Student: The target is a bulb-type lectin domain-containing protein from Amphimedon queenslandica: MKIGKLEFSNHGYCDEGAYPSGPSVDASGIAYYNCGNRVFSVNTKGELIWKSKQLSEKGYTFETLFKQSPSLHINKNLVVSSDSDGEFIYILSMKDGSLKSSFNTTLLLSNSVITEPPILYGDNVCIIKATKYVDYFLFSLPLISEY

The starting design is an 84-residue minibinder: GEIMIYRYRASYLEYLERYKDKMSKEELIATLKDMIEILEEQLKDFRKFLAKAKDPKQRKMIKKLIKEDEEDLAEVKRRLKEAQ

The predicted pose of the binder on its target:
């Protein structure tokens, strides 16, 4: 089935002064996107289903206006997002946007940032971290409710 | 499940080869010192990760990462001594 048209209000659902990421869309046409310090979910009519709590105390800046889309794990009803500094991952419920876990990936490797959208696969989150001078590492992190 | 790590690109020496003729002596020294600091911190991270790792394949991979970083660190230190 082809992707349907998305119709929504330009000013409906974002943190003040932020611009939304591109959305990730599930099979029902529900969109999930980052805007500022939260993830938002809207239906095919552009109506808000939920917004997450504020994910990072650091906030956001205009340099983060092009934040990458969150990734979806439809079978587990999960959404994963990362912060603008490329340090944290956040795992949210697809159903209500509640934060299930977060993880500070700098604990894995100092002086590194997440460079690509995290990918949910099976029971793992896969991330790519890069250091200065372009040394790249793939991490596979188990999905743990205990984060 | 256990956290797994894989290196799929290492570029410290490649970076130096690409830019060696484009840096002043002072820039080269600063770059080499910065690389040493980063490699030493990365080795500390890998040694902590190895201490916690239980999977034999992961332990082997982390030991390989440590060996690779130690070799890079030795070469960067050698180049720093030559540049000074």
């Amino acid at each position: 089935m082809k992707i349907g048209k998305l119709e929504f209000s330009n000013h409906g659902y974002c943190d003040e002064g932020a611009y939304p990421s591109g959305p990730s869309v599930d099979a029902s046409g529900i969109a999930y996107y980052n805007c500022g310090n939260r993830v938002f979910s809207v239906n095919t009519k552009g109506e808000l289903i939920w917004k997450s709590k504020q994910l990072s105390e650091k906030g956001y800046t205009f340099e983060t206006l092009f934040k990458q889309s969150p990734s979806l794990h439809i079978n587990k009803n999960l959404v994963v997002s990362s912060d603008s500094d490329g340090e944290f991952i956040y795992i949210l419920s697809m159903k209500d946007g509640s934060l299930k876990s977060s993880f500070n990936t700098t604990l894995l490797l100092s002086n590194s940032v997440i460079t690509e959208p995290p990918i949910l696969y099976g029971d793992n989150v896969c991330i790519i971290k890069a250091t200065k001078y372009v040394d790249y590492f793939l991490f596979s992190l188990p999905l743990i409710s205990e984060y | 499940g256990e956290i797994m790590i894989y290196r799929y690109r290492a570029s410290y020496l490649e970076y130096l080869e690409r830019y060696k003729d484009k840096m002043s002596k002072e820039e080269l020294i600063a770059t080499l010192k910065d690389m040493i600091e980063i490699l030493e911190e990365q080795l500390k991270d890998f040694r902590k990760f190895l201490a916690k790792a239980k999977d034999p394949k992961q332990r082997k991979m982390i030991k390989k990462l440590i060996k690779e970083d130690e070799e890079d660190l030795a070469e960067v230190k050698r180049r720093l001594k030559e540049a000074q």

Where do they meet?

Tutor: The binder's strand pairs with the target's strand along Y136, L138 and S140, while its helices cover target residues L109, Y133 and F137. Binder R7 forms a salt bridge with target D135. Throughout, residues numbered above 100 are the target's and the rest are the binder's. All structures and binding changes here are computed predictions, not observations.

Student: What does L43->I do in the second helix?

Tutor: Predicted affinity is essentially unchanged. Neither side chain keeps steady contact with the target, so the start remains the working design.

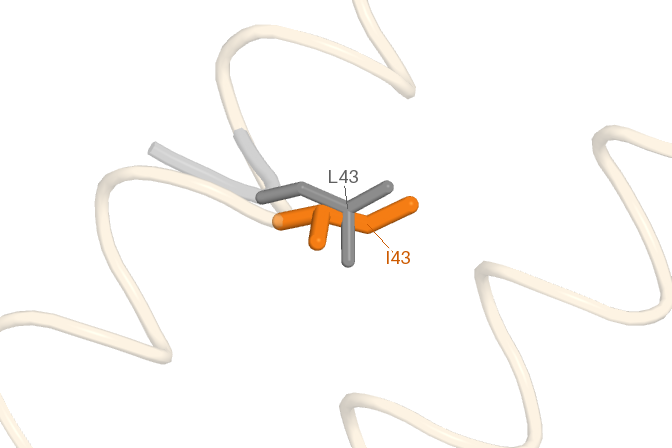
L43->I, with the old side chain gray and the new orange; target residues, blue in other close-ups, are too distant to appear. These views use one predicted model apiece and draw its polar contacts as dashes; some don't hold up in repeat predictions, and the text doesn't count them.

Student: What about Y8->H, S11->M and Y15->E?

Tutor: This mutant is predicted to bind more weakly. H8 keeps its strand pairing but leaves I128, M11 loses serine's hydrogen bonds to the backbone of Y133 and V134, and E15 gives up the packing against Y133. Any of these could matter.

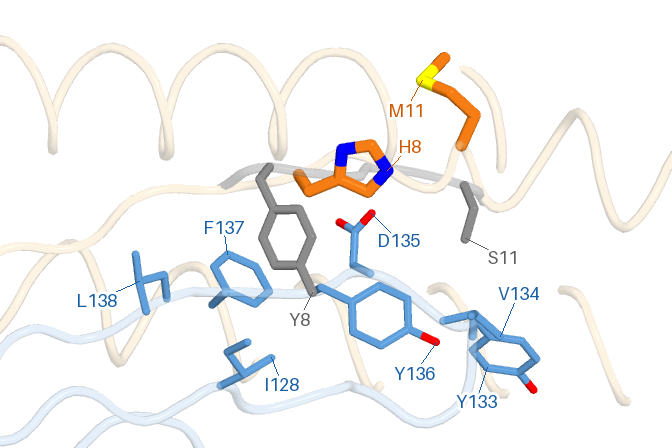
Y8->H and S11->M near target I128, Y133, V134 and Y136.

Student: And R9->F, M35->F and Q42->N?

Tutor: Predicted affinity decreases. F9 keeps arginine's contacts, but F35 shifts from Y133 to V134, and Y12, Y15 and T31 also come off Y133. The shorter N42 still hydrogen-bonds to D135 but no longer reaches L109 or F137.

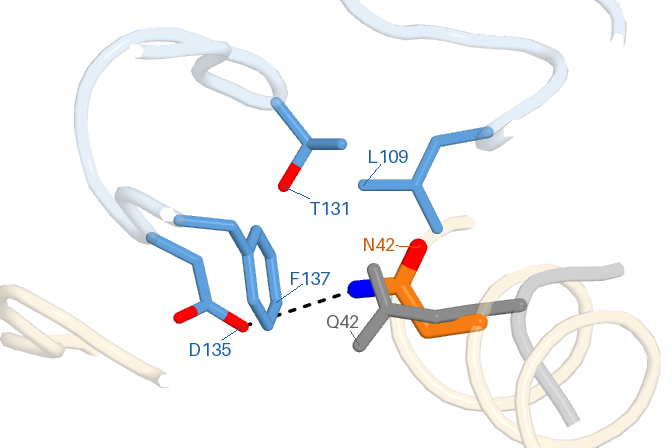
Q42->N among target L109, T131, D135 and F137.

Student: How about I38->M, D45->P and L65->Q?

Tutor: That is expected to be a weaker binder. M38 trades K132 for T131, P45 loses the hydrogen bonds to S110, and polar Q65 only grazes F137, where leucine packs. Proline may also strain the second helix.

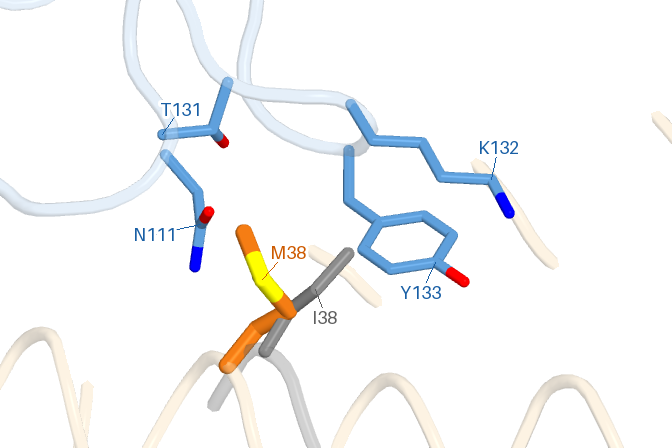
I38->M beside target T131, K132 and Y133.

Student: What happens with S11->G, in the loop after the strand?

Tutor: Predicted affinity increases, and this becomes the working design. Serine's hydrogen bonds to Y133 and V134 disappear, while R9 gains packing against V134. Glycine's flexibility and lack of a side chain may let the loop settle more comfortably.

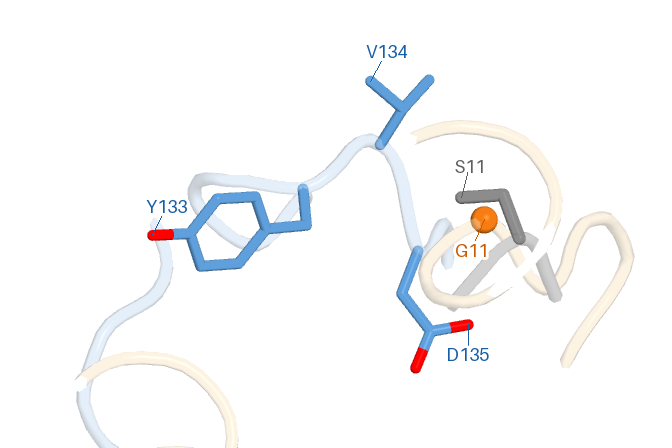
S11->G beside target Y133, V134 and D135.

Student: And Y8->L with F49->N?

Tutor: The mutant is predicted to bind more tightly, and both edits are kept. On the strand, L8 retains I128 and Y136 and adds F137 and L138, a hydrophobic patch that plausibly suits leucine. In the second helix, N49 replaces packing against L108 and F139 with a hydrogen bond to the L108 backbone. Either edit could be responsible.

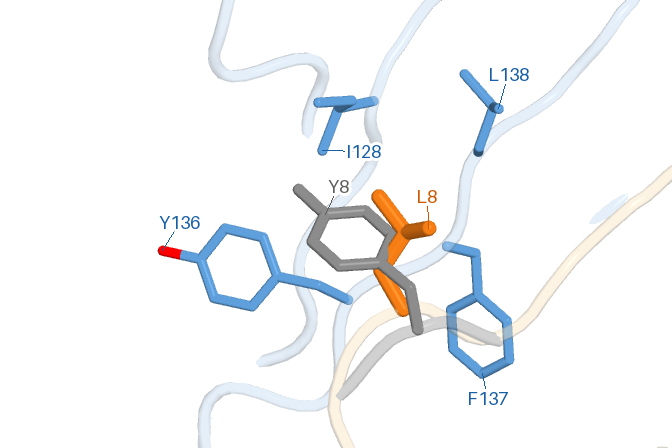
Y8->L with target I128, Y136, F137 and L138.

Student: What follows from R9->I and G11->N?

Tutor: Predicted affinity decreases sharply. In the working design, R9 lies against V134 and Y136, and the G11 backbone hydrogen-bonds to D135. The mutant cannot be placed reliably on the target, so its contacts offer no explanation.

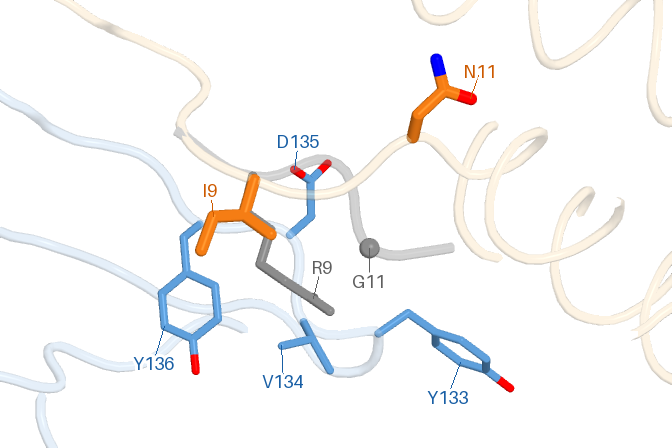
R9->I and G11->N with target Y133 through Y136.

Student: What about A10->N, at the strand's end?

Tutor: Predicted affinity holds about level, so the edit is not kept. Alanine and asparagine both merely brush D135, although R9 loses its hydrogen bond to V134.

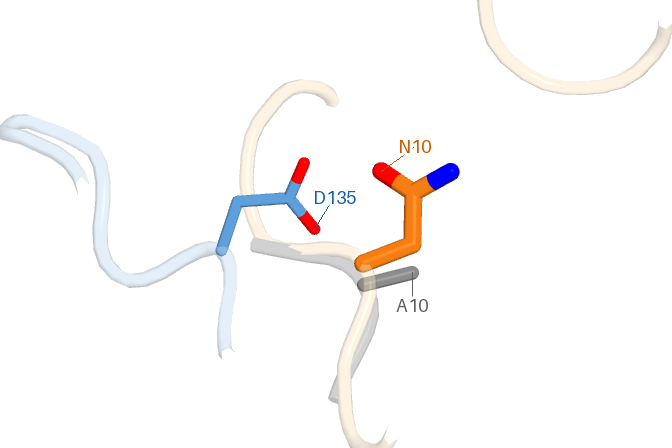
A10->N near target D135.

Student: Suppose A10->N comes with M35->R and Q42->K?

Tutor: This is expected to be a stronger binder, and all three join the working design. R35 rests against Y133 as methionine does. K42 keeps glutamine's packing against L109 and F137, adds a hydrogen bond to T131, and forms a salt bridge with D135. Lysine's hydrocarbon stem and positive tip seem suited to that mixed surface. Since A10->N alone changes little, the helix edits probably contribute, though neither is isolated.

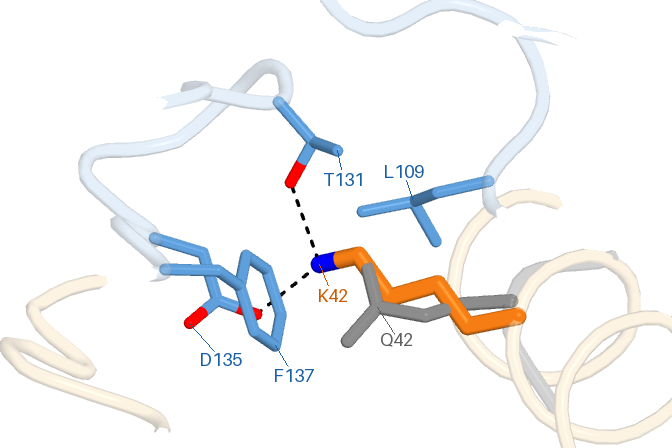
Q42->K among target L109, T131, D135 and F137.

Student: How do R9->I and T31->V fare?

Tutor: Together they lower predicted affinity. I9 preserves arginine's contacts with V134 and Y136. V31, in the second helix, touches Y133 but lacks the hydroxyl that hydrogen-bonds to it, and Y12 loses its backbone bond there too. Those losses may explain the drop.

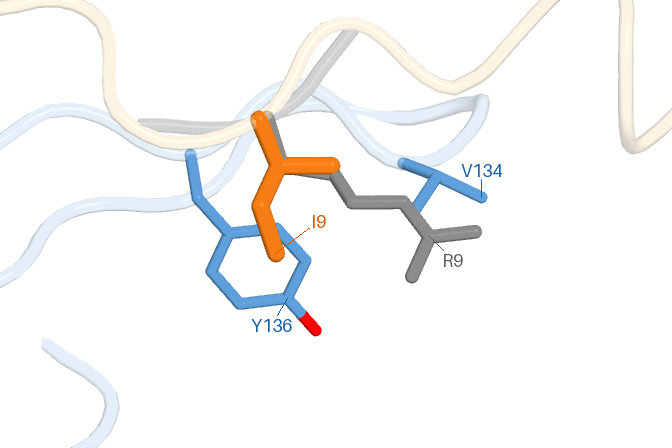
R9->I beside target V134 and Y136.

Student: And I3->T, Y6->W and R7->E?

Tutor: The mutant is predicted to bind far more weakly. T3 keeps L141 but loses L108, while W6 adds contact with S140. E7 replaces the salt bridge to D135 with a like charge. Repulsion is a plausible cause, though the edits are not separated.

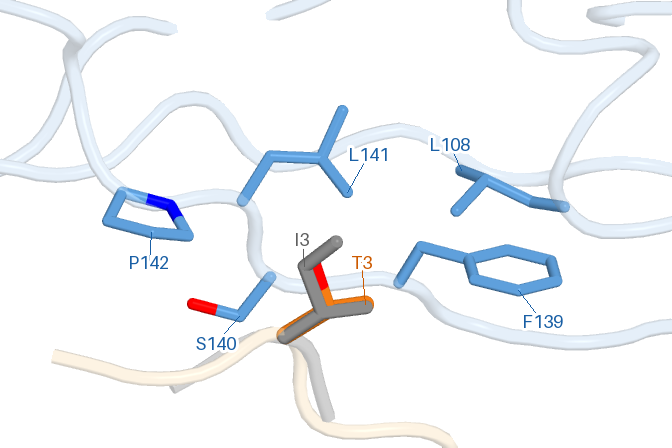
I3->T near target L108, F139 and L141.

Student: What about R9->I with Y12->W?

Tutor: A weaker binder is expected. Here I9 loses V134. W12, in the first helix, still lies against Y133 but lacks tyrosine's backbone bond to it, and T31 also stops hydrogen-bonding to Y133. The larger ring may disturb this region.

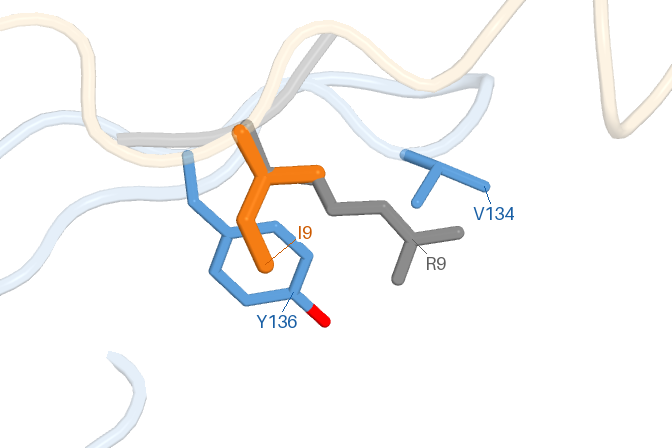
R9->I with target V134 and Y136.

Student: What do G11->R and L65->F do?

Tutor: Predicted affinity decreases greatly. R11 keeps the backbone bond to V134 and adds packing there, but R9 comes off V134 and Y12 loses its backbone bond to Y133. F65, in the third helix, leaves F137, as does I5. Extra bulk at either position may upset the fit.

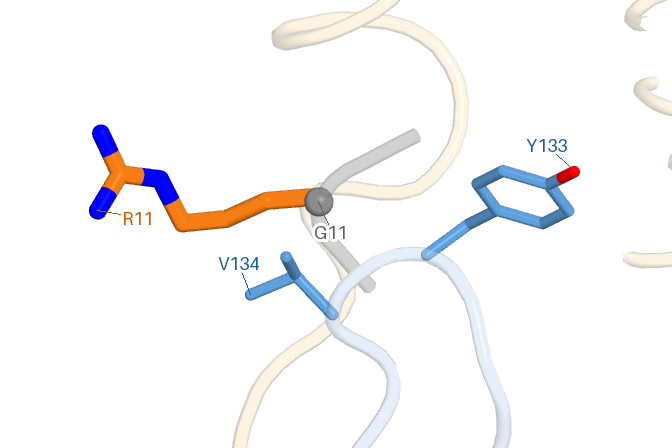
G11->R beside target Y133 and V134.

Student: And R7->A, R9->Y and E41->R?

Tutor: This is expected to be a much weaker binder, with no trustworthy placement on the target. Alanine cannot supply R7's salt bridge to D135. What becomes of R9's packing, or E41's hydrogen bond to N111, is uncertain.

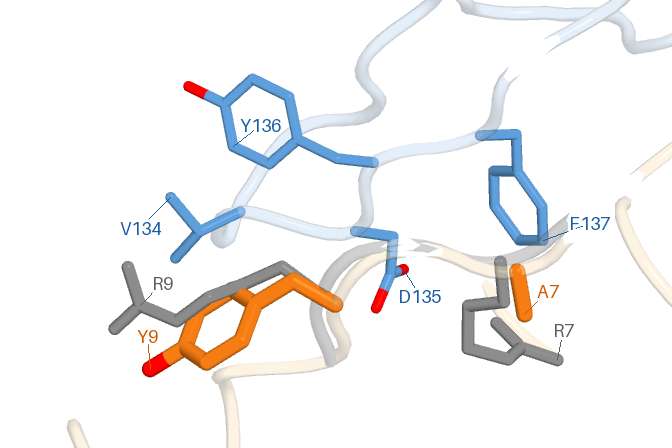
R9->Y and R7->A with target V134 through F137.

Student: How about M4->H, I5->V and K42->S?

Tutor: There is a large decrease in predicted affinity. H4 and V5 preserve their strand contacts, but little S42 only skims L109, losing T131, D135 and F137. R7's salt bridge goes too. That points toward position 42 without proving it.

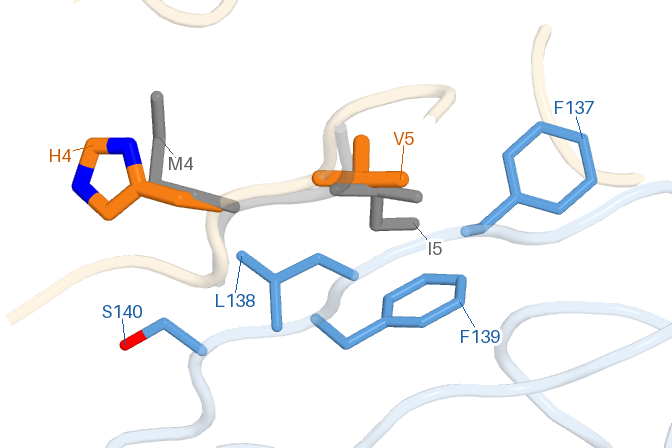
I5->V and M4->H along target F137 through S140.

Student: What of N10->S, K42->E and N49->F?

Tutor: This mutant is predicted to bind more weakly. S10 remains peripheral, and F49 exchanges the hydrogen bond to L108 for packing. E42 puts a negative charge near D135, whose salt bridges to positions 7 and 42 both vanish, suggesting a charge mismatch.

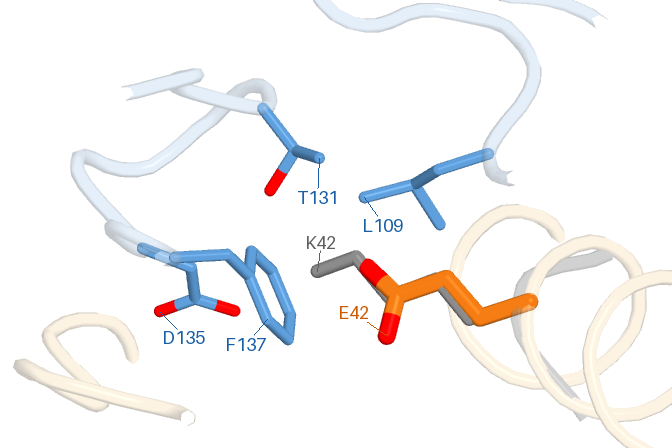
K42->E among target L109, T131, D135 and F137.

Student: And Y12->P?

Tutor: Predicted affinity decreases steeply. Proline has neither an aromatic ring nor a backbone NH, and both the packing and the backbone bond with Y133 are lost. Y15 and T31 lose their interactions with Y133 too, suggesting that the disruption spreads.

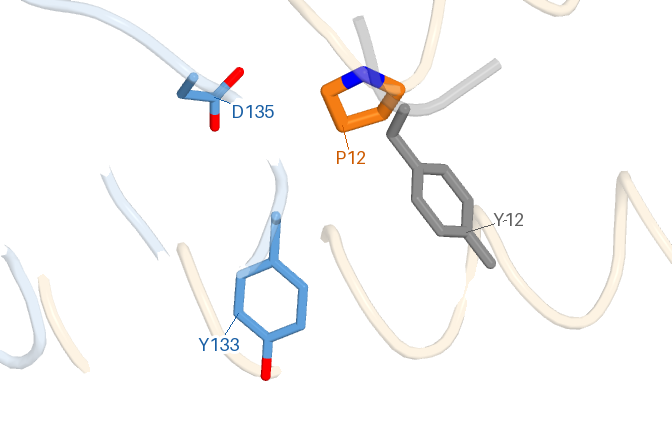
Y12->P near target Y133 and D135.

Student: Which design comes out best overall?

Tutor: The one carrying Y8->L, A10->N, S11->G, M35->R, Q42->K and F49->N. It has a confidently modelled interface and is predicted to bind far more tightly than the start: GEIMIYRLRNGYLEYLERYKDKMSKEELIATLKDRIEILEEKLKDFRKNLAKAKDPKQRKMIKKLIKEDEEDLAEVKRRLKEAQ

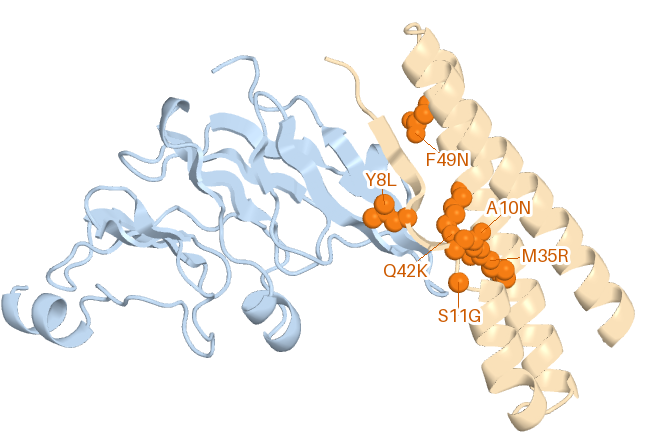
The final complex, with the target pale blue, the binder pale orange and the changed side chains as orange spheres.

Student: So what does this target want from a binder?

Tutor: The predictions favor a strand paired through binder positions 4, 6, 8 and 9, with hydrophobic side chains at 3, 5 and 8, then glycine at 11. Around target Y133, they favor tyrosines at 12 and 15 and hydrogen-bond partners at 31 and 34. Target D135 appears best matched by positive R7 and K42, and F137 by hydrophobic F46 and L65, while polar D45 and N49 bond to target S110 and L108.

They argue against acids at 7 or 42, short side chains at 42, bulk at 11, replacing R9, and proline in the contacting helices. Only the preference for G11 and the penalty for P12 rest on single edits; the rest is inferred from combined edits and modelled contacts.